Tuning a nanobody against the flavin reductase RutF

The target is RutF, an NADH-FMN oxidoreductase of the flavin reductase (DIM6/NTAB) family from the Terrabacteria group, possibly just one domain of it.

Target sequence: MAKLKIDFDTIDEASRMKLVKGSIIPRPIAWITSSNENGSINLAPFSYFNVISPTLVIVSFQRNGEQQKDTFVNISREREAVIHIVDESLISAMDISSTPLARNKSELELTDLNLSPSMKVKTPGIKEALIRFEVVLEESLTLKDYDKNKEEADLVILRVIASVIDETVYDLKQGYVLSEVLRPVARLGGTDYAGIQSLPFKRNF

The binder is a nanobody (VHH), starting as: DVQLQESGGGLVQAGGSLRLSCAASGSLRSFYFVGWWRQAPGKEREFVARIQRDGHILLADSVKGRFTISIDSAENTLALQMNRLKPEDTAVYYCFAWDGKDYWGQGTQVTVSS

Predicted structure:
Amino acid sequence: MAKLKIDFDTIDEASRMKLVKGSIIPRPIAWITSSNENGSINLAPFSYFNVISPTLVIVSFQRNGEQQKDTFVNISREREAVIHIVDESLISAMDISSTPLARNKSELELTDLNLSPSMKVKTPGIKEALIRFEVVLEESLTLKDYDKNKEEADLVILRVIASVIDETVYDLKQGYVLSEVLRPVARLGGTDYAGIQSLPFKRNF
Amino acid sequence: DVQLQESGGGLVQAGGSLRLSCAASGSLRSFYFVGWWRQAPGKEREFVARIQRDGHILLADSVKGRFTISIDSAENTLALQMNRLKPEDTAVYYCFAWDGKDYWGQGTQVTVSS
């Protein structure tokens, strides 16, 4: 069985992106509320998201040309946000929230979602989400493209300082999230999403 | 364990000023952030203002231009200067600090009469 050998020096930016994004799957989704400068609440999903320590997560915001994502601009100014886990019941609302809007317009105006006050941050959360995290900005940095000619993305390191969890998805006795009840959605390549299913295999150590 | 104690609350007429203080038993500069929350009767506790360790300040939209938050390092106190007070500012004001654990003061009553 032959393998394709691909030198990234020989392919264009779009091809690099398709290969990386389509190979690194399934990607968890950070559905993020942040406060716009005028006080309205921005809501958008991002799939360059992962756990990096017991209380730290990362999110990378890919720029549209030179334009930074509104969520990054808001986090940079406010130093906080709320990250929600998207479950299968919310996938349509999440998709609507990715609609491009003018700066300082709220994606919530396009949905039936309700805000819920946060415990430790100014930015409210989404009531309908089964799990959310209140986060504060620890670090950020600008990332350059492959040829180092332009700034293409903004990375944030966010500290989780509070969580609101629906008790139906949380085992209070053992302290585990019940992933089969939660049914989280993940991003694939292109326009595709996936759910999760537990395997009959258990970690040995 | 750090204790926080608020002072400076009281009754004031609309348009007036009050200065709240929060004394801490440990260094205020050691917290990731310190700030003020308030709770009006029958309402949920709401954010007012905070200072982060690096000096970054965040204010609630409803108090921007009227309230100022600061730390007096010599006295190790957090202050909230409240100007042009409105009846809607009436609440119990809580000092809050976070360093991986929550620290809340007991609260101080601010009442703004019309």

Numbering is sequential along each chain, not by an antibody scheme. The site on the target spans helix residue E78, strand residues G39, E80, V136, E138, R159 and I161, and loop residues E37, R79 and P117 through K122. All structures and binding effects here are computed, not measured. Each design mutates the parent sequence, meaning the best binder so far.

1. Q: In the binder's CDR1, Y32 only grazes target E138. Is Y32R an upgrade? A: No, a large predicted downgrade. The design has no convincing bound structure. Arginine could in principle pair with E138, but target R159 is nearby and may repel it.

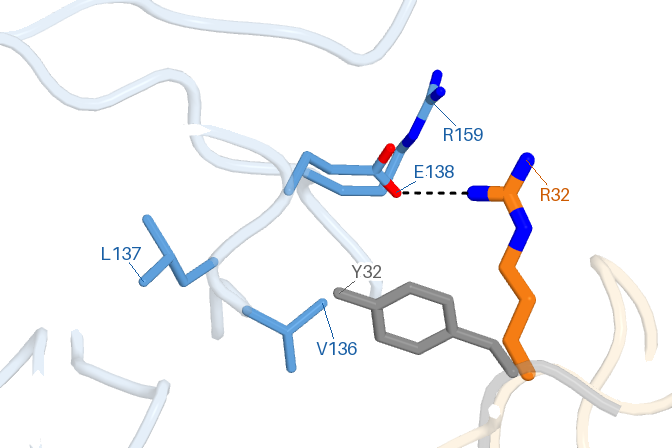
Y32R near target V136, L137, E138 and R159, with the old side chain gray, the new one orange and target residues blue. Only one of the repeated predictions is pictured each time, with dashes for its possible hydrogen bonds; the text goes by what most predictions agree on, which may be fewer bonds.

2. Q: Binder Q52, in CDR2, rests against target R79. What would you expect from Q52L? A: Expect stronger binding, probably. Leucine also rests against R79, so the contacts do not explain the gain, though it may suit the nonpolar stem of arginine. This design becomes the parent sequence.

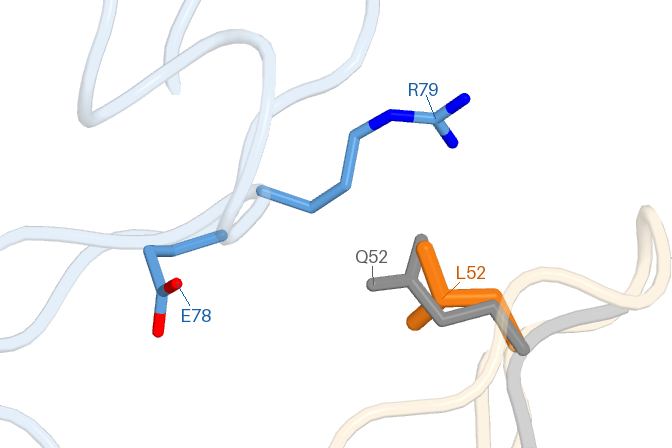
Q52L beside target E78 and R79.

3. Q: In this parent, binder Y32 lies against target V136 and hydrogen-bonds to the backbone of L137. Does Y32V make a better binder? A: No, a far worse one is predicted, with no reliable placement on the target. Valine is short and has no hydroxyl, so it probably cannot replace either contact.

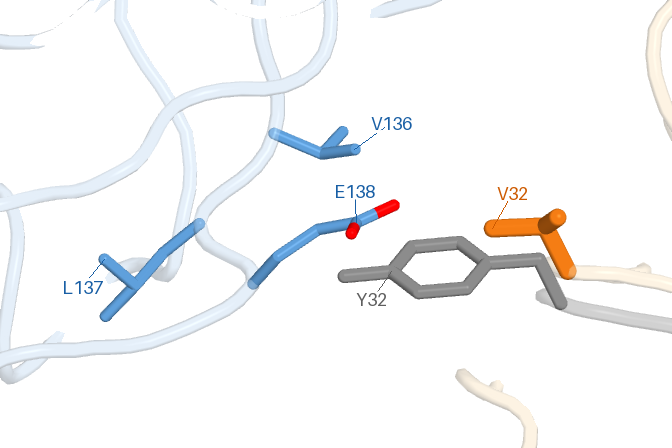
Y32V near target V136, L137 and E138.

4. Q: Binder F96, in CDR3, leans on target K120. What's the effect of F96G? A: Negative, and strongly so in the prediction. The complex becomes uncertain. Glycine removes the ring beside the lysine and may also loosen the base of CDR3.

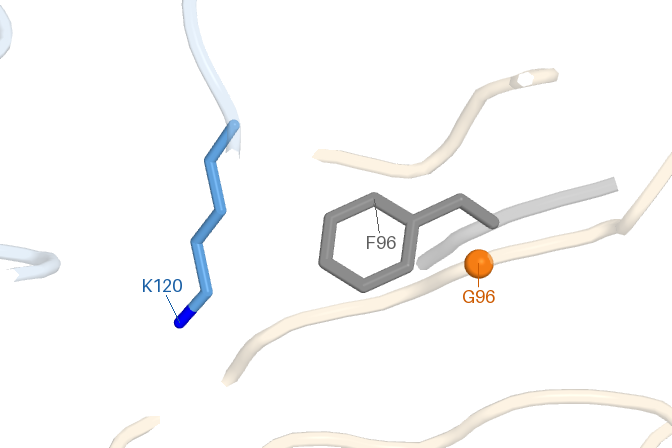
F96G beside target K120.

5. Q: Binder D102, also in CDR3, forms a salt bridge with target K120. Is binding preserved, improved or reduced following D102Y? A: Predicted binding is sharply reduced, and no trustworthy complex emerges. A bulky, neutral tyrosine presumably leaves the lysine without its charge partner.

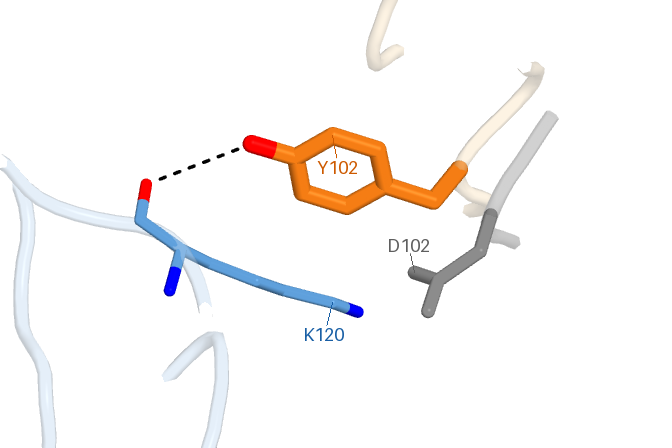
D102Y beside target K120.

6. Q: Back to binder F96 and its contact with target K120. True or false: F96N would cost some binding. A: True, much of the predicted binding is lost, along with any clear binding mode. Since asparagine fares like glycine, the position seems to need a large nonpolar side chain.

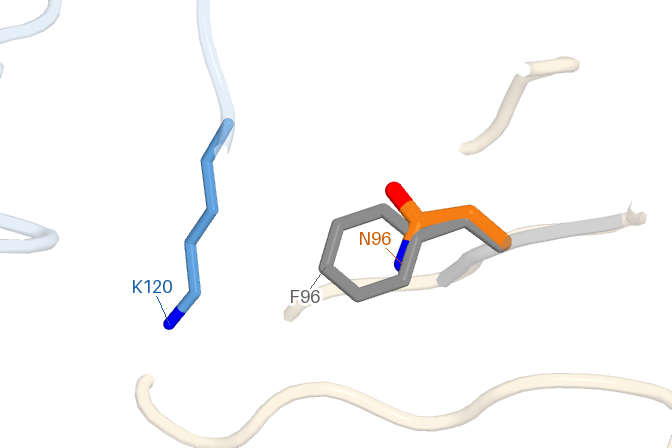
F96N, laid onto the parent's pose, beside target K120.

7. Q: Binder L59, in CDR2, just brushes target K122. Is L59M an upgrade? A: No, more of a sidegrade, with predicted binding about the same. Methionine brushes K122 just as lightly, which suggests that this marginal position tolerates a similar hydrophobic residue. The parent keeps its leucine.

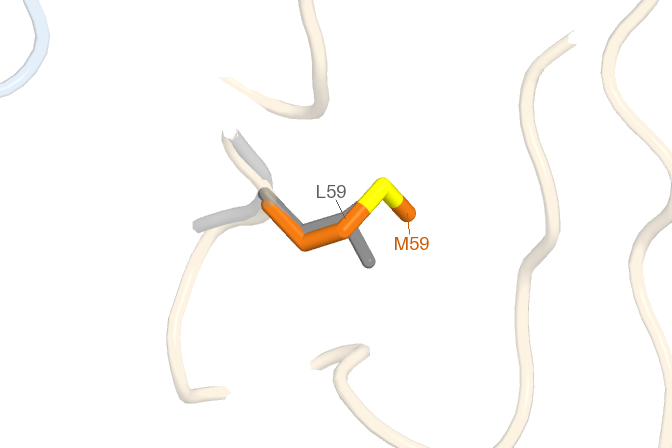
L59M, with no target residue close enough to be drawn.

8. Q: Binder Y32 contacts target V136 and the L137 backbone. What would you expect from Y32K? A: Expect weaker binding, likely. Lysine forms a salt bridge with target E138, and binder W37 gains a hydrogen bond to the backbone of target M119. But the lysine also sits near the positive R159 of the target. That repulsion and the lost tyrosine contacts apparently outweigh the gains, although the drop is milder than with arginine or valine.

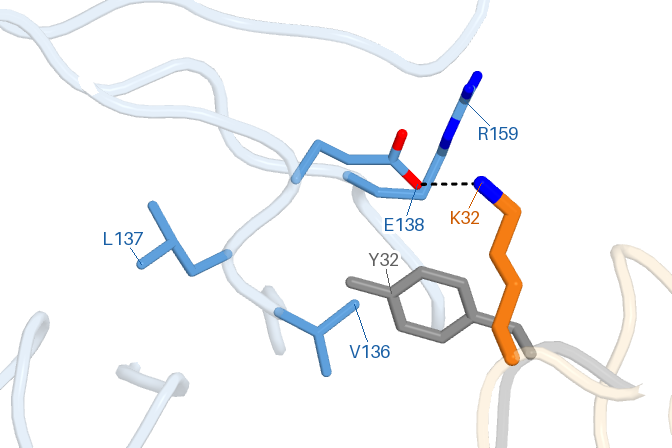
Y32K among target V136, L137, E138 and R159.

9. Q: Binder R50, in CDR2, makes a salt bridge with target E80 and a hydrogen bond to the E78 backbone. Does R50S make a better binder? A: No, a much worse one by prediction, and its position on the target is unresolved. Serine likely lacks the reach for one contact and the charge for the other.

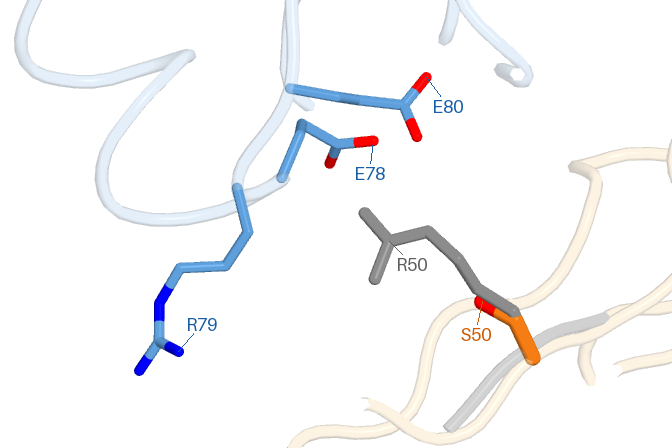
R50S, laid onto the parent's pose, near target E78, R79 and E80.

10. Q: Again take binder R50, which holds target E80 and the E78 backbone. What's the effect of R50N? A: Negative, by a wide computed margin, with no dependable bound structure. Asparagine can donate hydrogen bonds, but that is apparently not enough without arginine's length and charge.

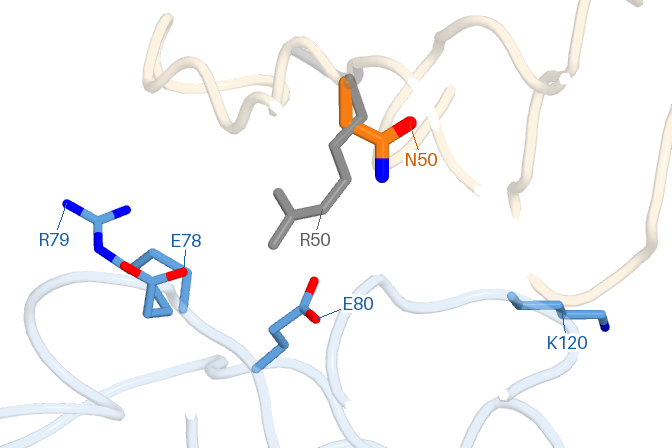
R50N, laid onto the parent's pose, near target E78, R79, E80 and K120.

11. Q: Binder L52 sits against target R79. Is binding preserved, improved or reduced following L52D? A: Greatly improved, the prediction says. Aspartate forms a salt bridge with R79, which binder D54 also pairs with. Matching the arginine's charge seems worth much more than the simple contact that glutamine or leucine offers. This design is the new parent sequence.

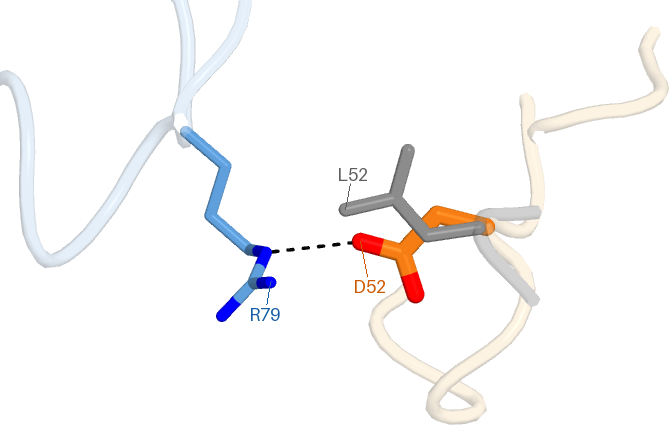
L52D beside target R79.

12. Q: Binder H56, in CDR2, also lies against target R79. True or false: H56Y would cost some binding. A: True, the modelled loss is large. Tyrosine still lies against R79, so the contacts give no clear cause. Perhaps the bigger ring fits poorly around the arginine.

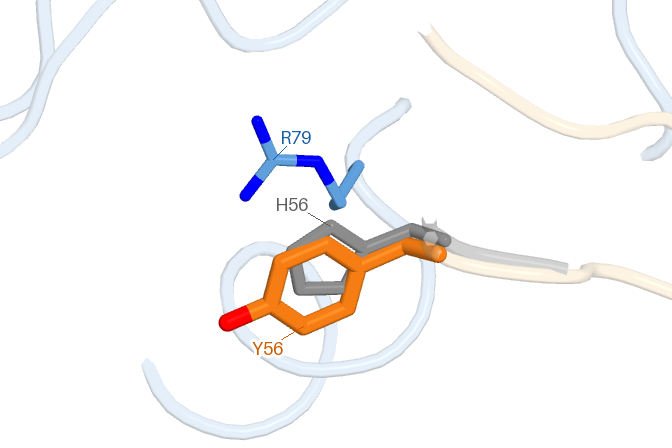
H56Y beside target R79.

13. Q: Binder D52 has its salt bridge with target R79. Is D52P an upgrade? A: No, a steep predicted downgrade, leaving no credible complex. Proline removes the charge, but neutral glutamine and leucine both allowed a bound structure, so it may also distort CDR2.

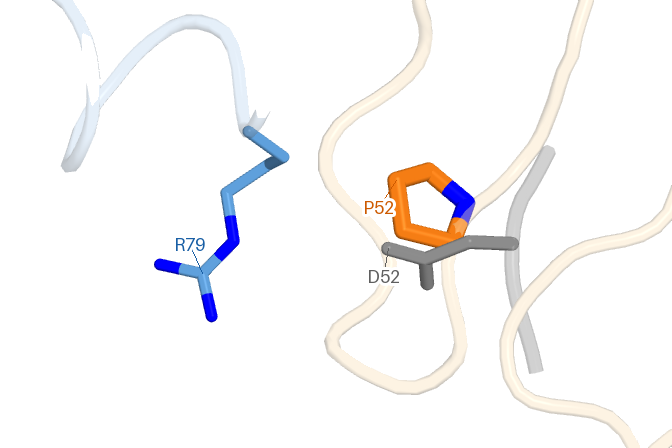
D52P beside target R79.

14. Q: Binder D54 supplies the other salt bridge to target R79. What would you expect from D54N? A: Expect much weaker binding, likely. Asparagine makes only glancing contact with R79. The two side chains are nearly the same size and shape, which points to the negative charge as what matters.

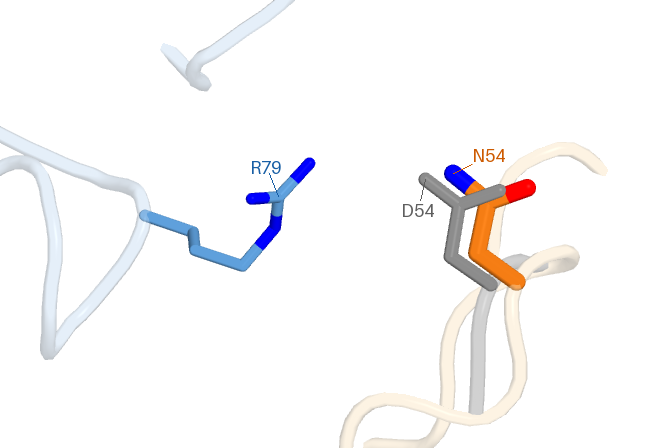
D54N beside target R79.

15. Q: Binder F33, in CDR1, nestles against target I161. Does F33W make a better binder? A: No, it is predicted to be far worse. Tryptophan keeps I161 and also reaches target V136, so the contacts alone do not account for the loss. The larger ring may crowd the interface.

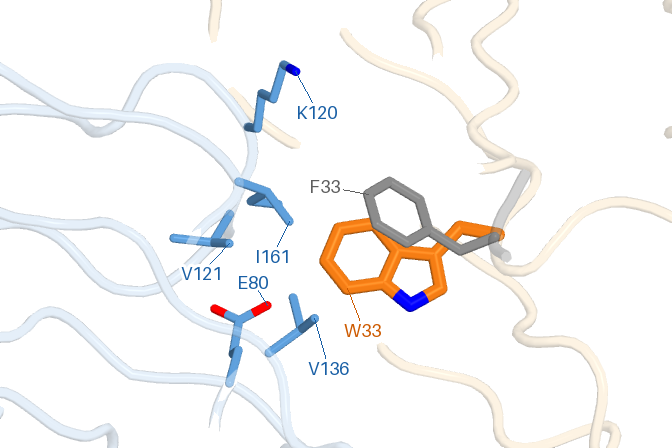
F33W among target E80, K120, V121, V136 and I161.

16. Q: Binder R50 still pairs with target E80 and bonds to the E78 backbone. What's the effect of R50P? A: Negative, heavily so in the computation, and no bound arrangement is convincing. Like serine and asparagine, proline gives up the long, charged side chain, and it may strain the backbone too.

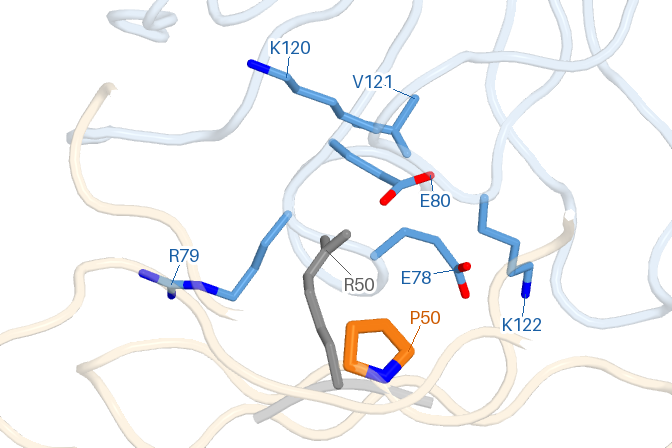
R50P, laid onto the parent's pose, near target E78, R79, E80 and K120 through K122.

The best binder overall is design 11, which differs from the start only by Q52D, reached by way of leucine. Its predicted binding is far better than the start's, and its interface is modelled with moderate confidence.

Final sequence: DVQLQESGGGLVQAGGSLRLSCAASGSLRSFYFVGWWRQAPGKEREFVARIDRDGHILLADSVKGRFTISIDSAENTLALQMNRLKPEDTAVYYCFAWDGKDYWGQGTQVTVSS

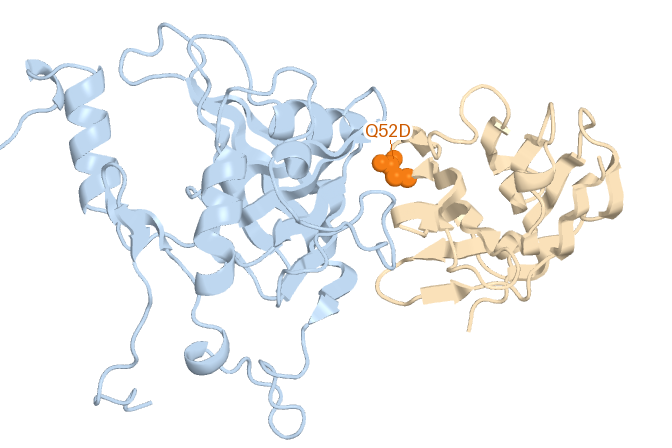
The final complex, with the target pale blue, the binder pale orange and the side chain that differs from the start as orange spheres.

So what does this target want? The predictions favor matched charges above all: aspartates at binder positions 52 and 54 for target R79, arginine at 50 for target E80 and the E78 backbone, and aspartate at 102 for target K120. They also favor particular rings in the binder: tyrosine at 32, phenylalanine at 33 and 96, and histidine at 56. Position 59 accepts leucine or methionine.

Other contacts in the final model go untested. Binder W37 lies on target M119 through V121, F47 on K122, L58 on E78, E80 and K122, and W98 on I161. Binder D61 pairs with target K122, while binder K64 brings a like charge close to it.

The predictions argue against neutralizing the charged binder positions 50, 52, 54 and 102, putting proline at 50 or 52, shrinking 32 or 96, placing a positive charge at 32, or enlarging the rings at 33 and 56.